# Designing a minibinder against an Actinomyces alpha/beta hydrolase

The starting design was a 64-residue minibinder that laid its first helix and a three-stranded sheet against an alpha/beta hydrolase from Actinomyces. All structures and outcomes described here were computed, and none was measured in an experiment.

Target sequence: MALELWYPAFSLTDTIHALFDSPQEAPETYTFGKVSLGRVYAEDIWDHDPYADMPHYPSPVLIVHGAKDGSVPLSYSQRAAQSFPDAELIVLPEAGHGFSGADWDLAAGSTIAHLQRLGLIAA

Starting binder: SYFDKYNGIKPAAKAEKYGYKNALAFPLFEDGFLKAAVVYDDENGNPRLDKVEDEDIAKEILGL

A model of the two together, with the target as the first chain:
Amino acid sequence: MALELWYPAFSLTDTIHALFDSPQEAPETYTFGKVSLGRVYAEDIWDHDPYADMPHYPSPVLIVHGAKDGSVPLSYSQRAAQSFPDAELIVLPEAGHGFSGADWDLAAGSTIAHLQRLGLIAA
Amino acid sequence: SYFDKYNGIKPAAKAEKYGYKNALAFPLFEDGFLKAAVVYDDENGNPRLDKVEDEDIAKEILGL
């Protein structure tokens, strides 16, 4: 198996804890920045720390993240790359949240190459 | 594991009805919306990666 992570939202638990004192205080739907979420999601993730699981993940990981991402700071992916036993981090220096143009092409090409190296798709 | 369930790349048989041959898919989380990345074989057998922008189709392809 492999993990392909593009701008992974590992910041969401911190953001939700900053907005509410408990998951039950989240409205049925709510928005922060560009993100629209429901109370059920806040309840599901409130006590989940994705970083606690990372050191035990046995499979290869590719992380692709824009250095100018204003929705999910790059530092969350830098920390993830240090936490996973077998992770590669590709930083796109001019990309924000979401990729287009040349940034998309590099992310897609890197992802395909990672899968090919792992034998999950044909070379 | 949590990552394999919610983030792992996996076979996406339901993508075939949208024209994606031999597809694998993984989620993209953009601005609070779920989309999908689909890795598939084009008509020449070359690997391509496409984005599925429609959340309902993305959920179907991802098996959610």

On the binder's helix, Phe3 sat among target Leu3, Phe10, Asp53, Met54, Tyr57 and Phe84. On its sheet, Phe26, Leu28 and Leu49 gathered around target Trp6, while Glu30 hydrogen-bonded to target Tyr7. Each candidate was made from, and compared with, the baseline, meaning the best design up to that point.

## 1. Phe3Tyr/Leu49Arg

Phe3Tyr/Leu49Arg was predicted to bind far worse. The candidate could not be placed reliably on the target, so its contacts are unknown. Both mutations brought polar groups to largely hydrophobic sites, with a charge replacing the leucine that had touched target Trp6, Trp104, Ala108 and Thr111. Either could have been responsible.

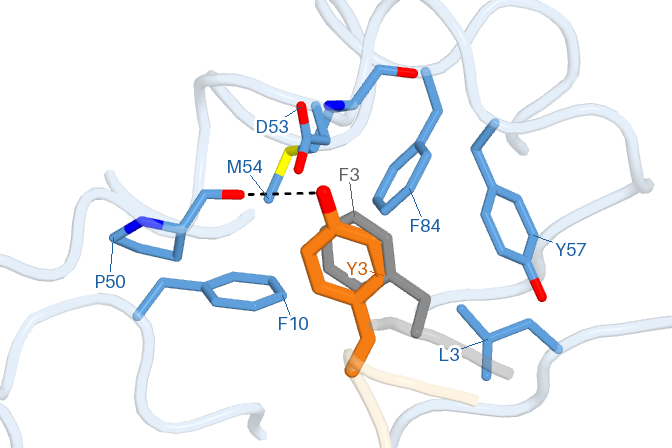
Phe3Tyr near target Leu3, Phe10, Met54, Tyr57 and Phe84, with the old side chain gray, the new one orange and target residues blue. Dashes in these pictures mark polar contacts in a single prediction; the description keeps to bonds found in a majority of the models.

## 2. Leu49Ile

Leu49Ile was predicted to bind better and became the baseline. On the third strand, isoleucine kept all the leucine's partners, reached target Ile112 and made a backbone hydrogen bond to target Trp104. Side chains that branch close to the backbone suit strands, which may have helped seat this one against the target's helix.

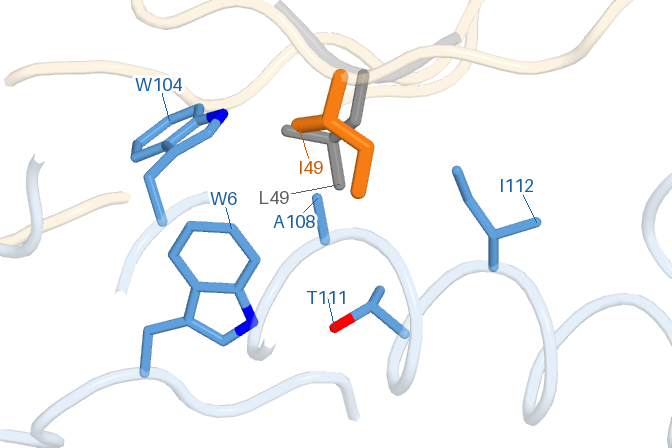
Leu49Ile with target Trp6, Trp104, Ala108, Thr111 and Ile112.

## 3. Tyr6Gln/Phe33Ile

With Tyr6Gln/Phe33Ile, predicted binding was better, and both mutations were carried forward. Neither position, on the first helix and second strand respectively, touched the target consistently before or after. The contacts do not explain the gain.

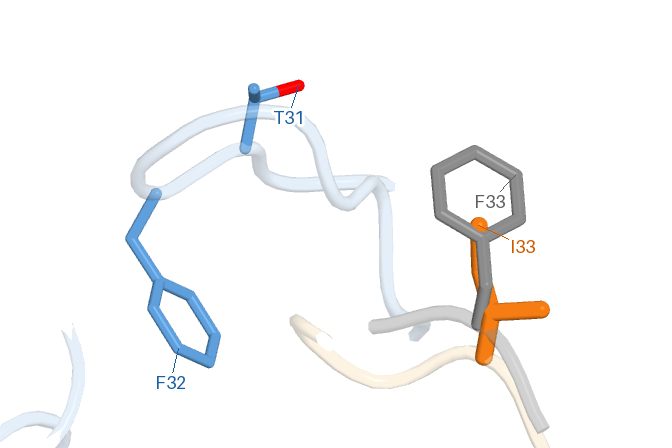
Phe33Ile near target Thr31 and Phe32.

## 4. Phe26Tyr

Phe26Tyr was predicted to bind far worse. The first-strand ring still lay against target Glu4, Trp6 and Thr111 and gained a hydrogen bond to that tryptophan, but binder Ile49 lost contact with it. Accommodating the hydroxyl may have disturbed the surrounding packing by more than the new bond repaid.

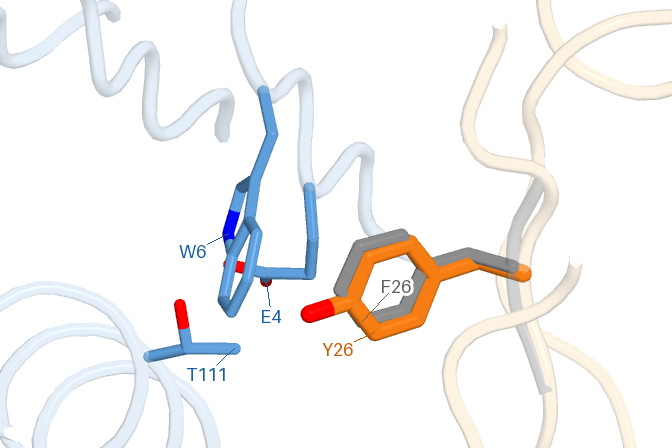
Phe26Tyr with target Glu4, Trp6 and Thr111.

## 5. Leu28Ile/Glu30Gln/Ile49Met

Predicted binding was far worse for Leu28Ile/Glu30Gln/Ile49Met. Binder residue 28 lost target Trp6, residue 30 traded its hydrogen bond to target Tyr7 for contact with His97, and residue 49 lost target Trp104. The sheet's hold on these aromatic residues appeared to loosen, though no single mutation can be blamed.

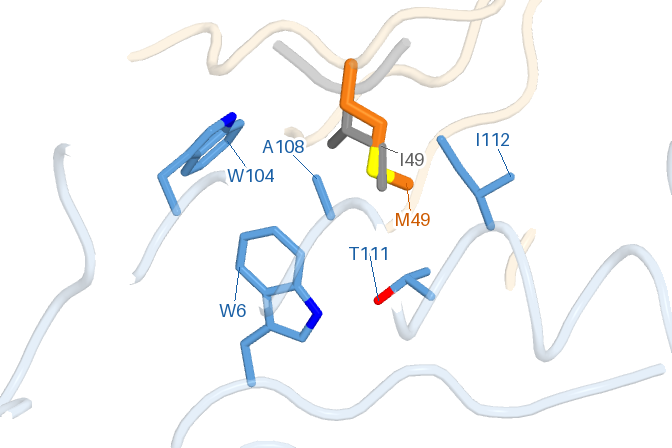
Ile49Met with target Trp6, Trp104, Ala108, Thr111 and Ile112.

## 6. Ser1Ile/Lys51Ile

Ser1Ile/Lys51Ile was predicted to bind far worse, with no dependable placement on the target. The binder's terminal serine had only grazed target Tyr57, whereas its third-strand lysine had rested on target Trp104. Lysine's long, flexible chain can lie along a ring in a way isoleucine may not reproduce, but the two mutations were not separated.

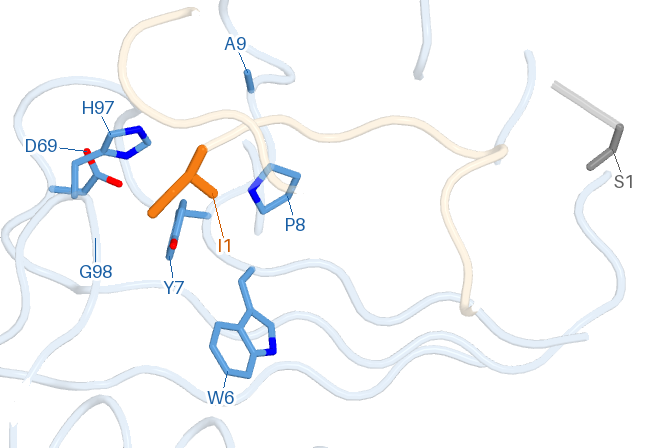
Ser1Ile, with the variant laid onto the earlier design's pose and target Trp6, Tyr7, Asp69 and His97 among the residues drawn.

## 7. Phe26Leu/Glu30Asp

The pair Phe26Leu/Glu30Asp was also predicted to bind far worse. Leucine only brushed target Glu4 and Trp6 and no longer reached Thr111. The shorter aspartate kept the hydrogen bond to target Tyr7 but lost the packing against it. Both changes thinned the first strand's contacts, a plausible cause.

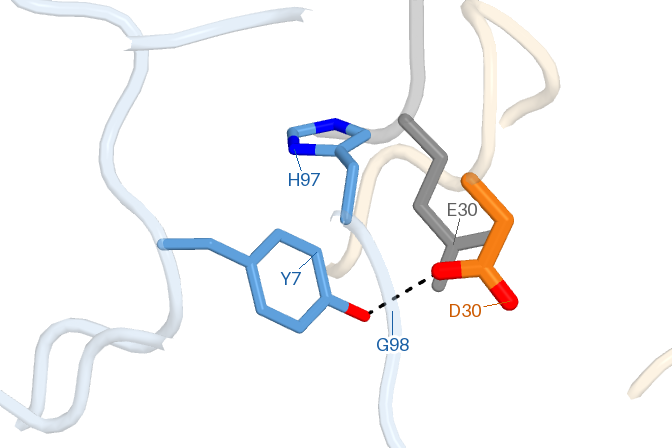
Glu30Asp with target Tyr7, His97 and Gly98.

## 8. Phe3Gln/Asp50Tyr

For Phe3Gln/Asp50Tyr, the prediction was worse binding. Glutamine held none of the phenylalanine's contacts, and neighboring binder Asp4 lost its hydrogen bond to target Tyr57. Binder residue 50 merely skimmed target Trp104 in either form, so the vacated hydrophobic pocket was the likelier cause.

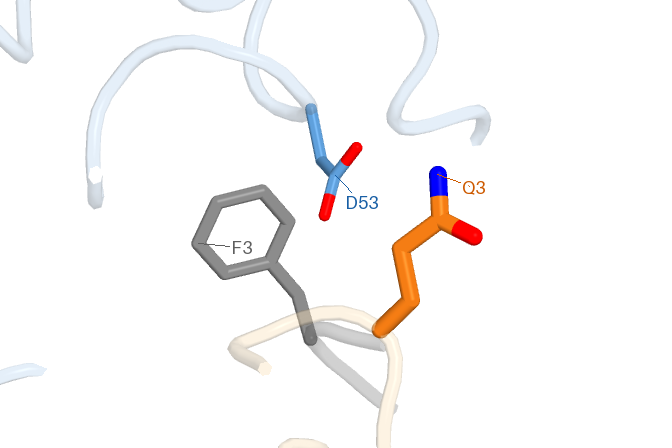
Phe3Gln near target Asp53, with the old binder laid onto the new pose.

## 9. Gly8Lys

Gly8Lys was predicted to bind far worse. The glycine, in the loop after the first helix, had lightly touched target Ala2 and Leu3. Lysine leaned on target Met1 instead, while binder Asp4 lost that methionine and binder Asp31 lost a hydrogen bond to target Ser71. In this sequence context, the added side chain may have shifted how the binder sat.

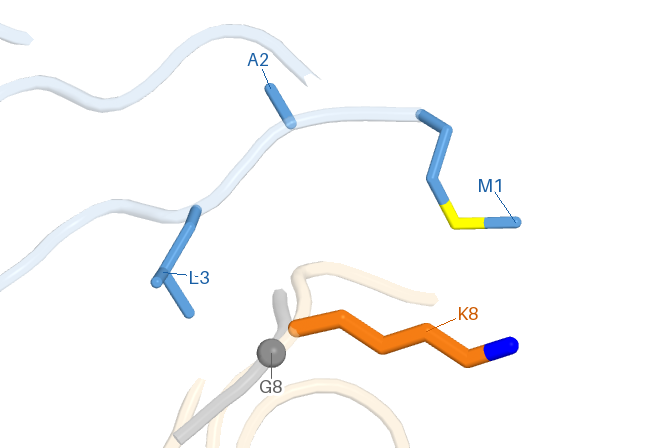
Gly8Lys with target Met1, Ala2 and Leu3.

## 10. Phe26Ile

Phe26Ile gave far worse predicted binding. Isoleucine retained target Glu4 but lost Trp6 and Thr111, and the backbone hydrogen bond from binder Ile49 to target Trp104 disappeared. Hydrophobicity alone was apparently insufficient without the reach and flat face of a ring.

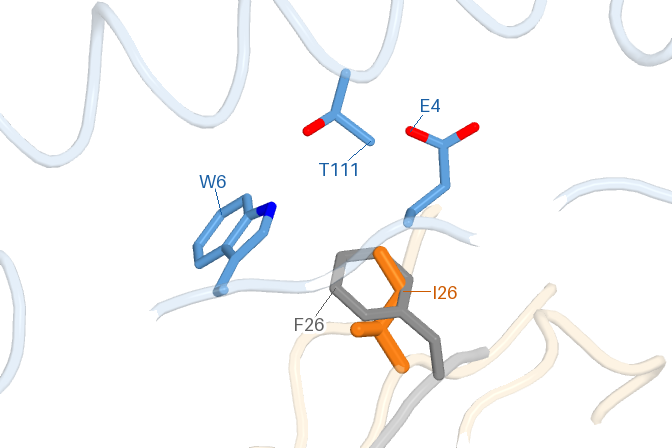
Phe26Ile with target Glu4, Trp6 and Thr111.

## 11. Phe3Tyr/Ile9Gln

Phe3Tyr/Ile9Gln was predicted to bind worse. Tyrosine kept most of the pocket contacts and hydrogen-bonded to the backbone of target Pro50 and Met54, but lost Phe10. In the loop, glutamine still touched target Leu115 but lacked the backbone-to-backbone hydrogen bond with target Ala2. The new polar contacts seemingly did not offset these losses.

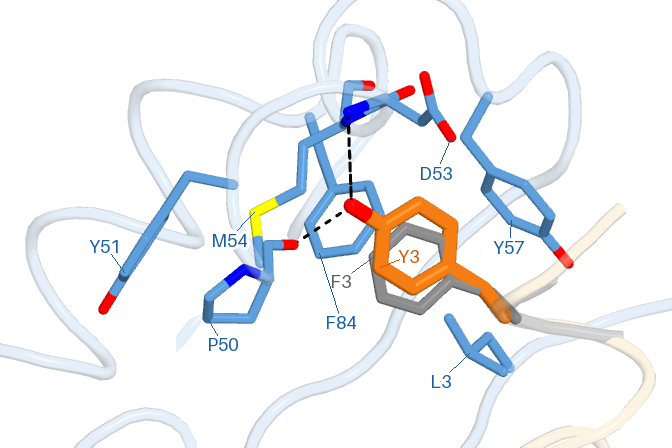
Phe3Tyr with target Leu3, Pro50, Met54, Tyr57 and Phe84.

## 12. Leu28Phe/Ile49Leu/Lys51Arg

Binding was predicted to be worse with Leu28Phe/Ile49Leu/Lys51Arg. All three positions kept their packing partners, and arginine added a hydrogen bond to the backbone of target Phe99. However, binder residue 49 lost its backbone bond to target Trp104, and binder Glu30 came away from target Tyr7. Undoing the earlier isoleucine gain probably contributed.

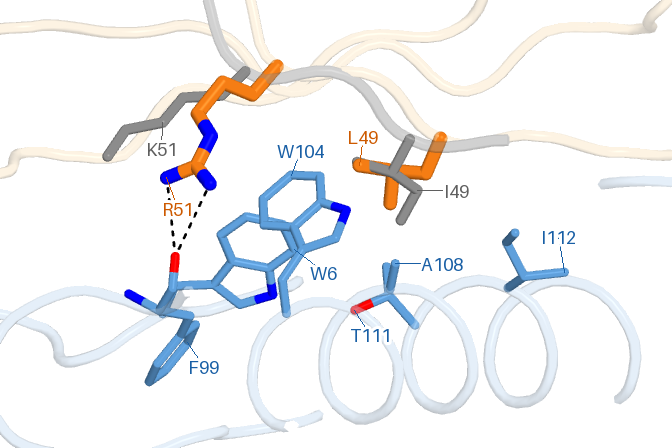
Ile49Leu and Lys51Arg with target Trp6, Phe99, Trp104 and Ile112.

## 13. Asn7Phe/Gly8Lys/Lys35Phe

Asn7Phe/Gly8Lys/Lys35Phe was predicted to bind better and became the baseline. At the end of the binder's helix, Phe7 met target Leu5 as the asparagine had, presumably offering it a more hydrophobic partner. Binder Lys8 only grazed the target's first three residues, and position 35 still made no lasting contact. Elsewhere, binder Ile9, Leu28 and Glu30 picked up target Glu4, Trp104 and Gly98, respectively. Gly8Lys had fared badly alone, so its effect either depended on its companions or was outweighed by them.

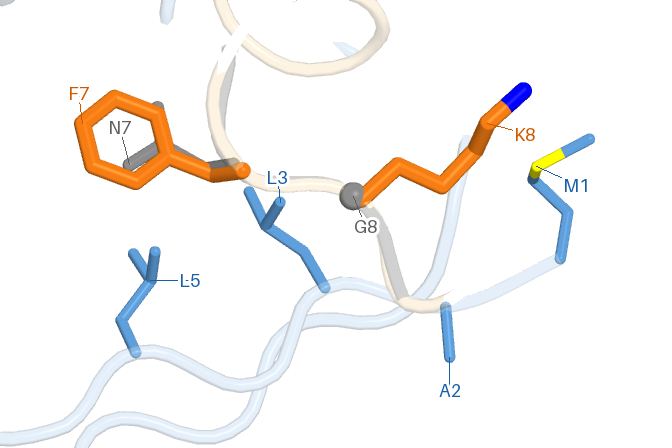
Asn7Phe and Gly8Lys with target Met1, Ala2, Leu3 and Leu5.

## 14. Phe7His/Glu30Asp/Ile33Ala

Phe7His/Glu30Asp/Ile33Ala was predicted to bind about as well as the baseline and was not kept. Histidine touched target Leu3 as well as Leu5. Aspartate left target Tyr7 for a salt bridge with target Lys34, while binder Asp31 lost its own bridge to that lysine and the small alanine scarcely reached it. Gains and losses may have cancelled.

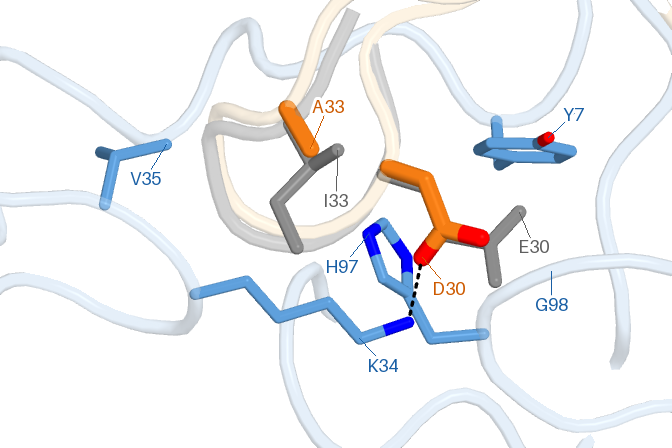
Glu30Asp and Ile33Ala with target Tyr7, Lys34 and Val35.

## 15. Arg48Tyr

Arg48Tyr left predicted binding essentially unchanged, and the baseline stayed. Both side chains at this third-strand position made only glancing contact with target Ile112, consistent with a peripheral site.

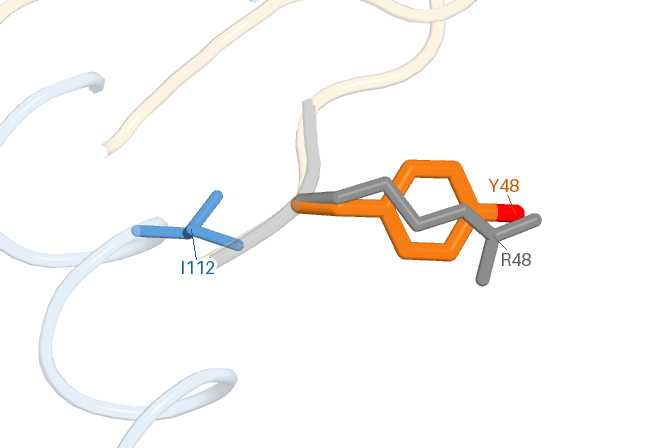
Arg48Tyr near target Ile112.

## 16. Phe26Ile/Glu30Ala/Lys51Gln

Phe26Ile/Glu30Ala/Lys51Gln was predicted to bind far worse. Isoleucine again lost target Trp6 and Thr111, and alanine could not hydrogen-bond to target Tyr7, although glutamine gained a bond to target Trp104. Given its earlier result alone, Phe26Ile could account for much of the decline.

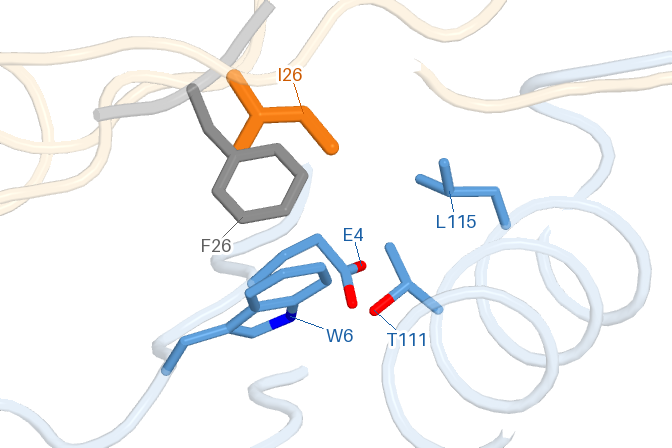
Phe26Ile with target Glu4, Trp6, Thr111 and Leu115.

## 17. Tyr2Phe/Leu28Lys/Ile49Leu

The prediction for Tyr2Phe/Leu28Lys/Ile49Leu was far worse binding. Binder residue 2 largely withdrew from target His48. Lysine hydrogen-bonded to the backbone of target Glu4 and kept Trp6, but lost Tyr7 and Trp104. Leucine gave up target Ile112 and the backbone bond to Trp104. A charge within the aromatic patch was plausibly costly, though its effect was not isolated.

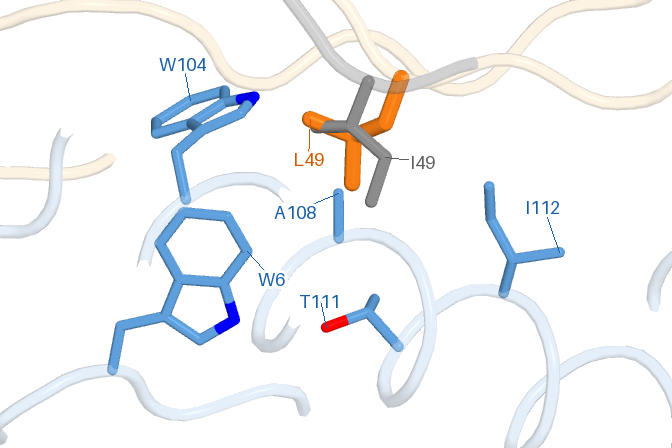
Ile49Leu with target Trp6, Trp104, Ala108, Thr111 and Ile112.

## The final design

Candidate 13 was the best overall, carrying Tyr6Gln/Asn7Phe/Gly8Lys/Phe33Ile/Lys35Phe/Leu49Ile. It was predicted to bind far better than the starting design, with a confidently modelled interface.

Final binder: SYFDKQFKIKPAAKAEKYGYKNALAFPLFEDGILFAAVVYDDENGNPRIDKVEDEDIAKEILGL

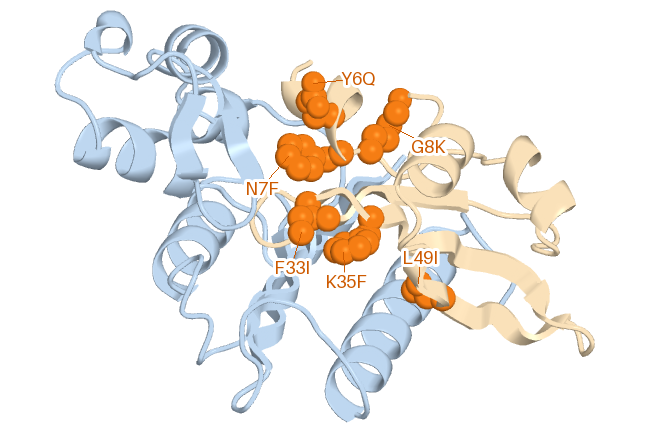
The final complex, with the target pale blue, the binder pale orange and side chains that differ from the start as orange spheres.

## What this target wants from a binder

The predictions favored two hydrophobic anchors. One was binder Phe3, in the pocket lined by target Leu3, Phe10, Met54, Tyr57 and Phe84. The other was the sheet surface covering target Trp6 and Trp104. There, single mutations supported phenylalanine over tyrosine or isoleucine at binder position 26, and isoleucine over leucine at 49.

Evidence from combined mutations more tentatively favored leucine at binder position 28, a ring at 7 against target Leu5, isoleucine at 9 and lysine at 51 along target Trp104. At the polar edge, the final model used binder Glu30 against target Tyr7 and binder Asp31 against target Lys34 and Ser71, although a candidate with aspartate at 30 held level.

The predictions argued against shrinking the anchors, placing polar or charged groups within them, or replacing Gly8 with lysine on its own. Extra hydrogen bonds did not rescue candidates that lost hydrophobic packing.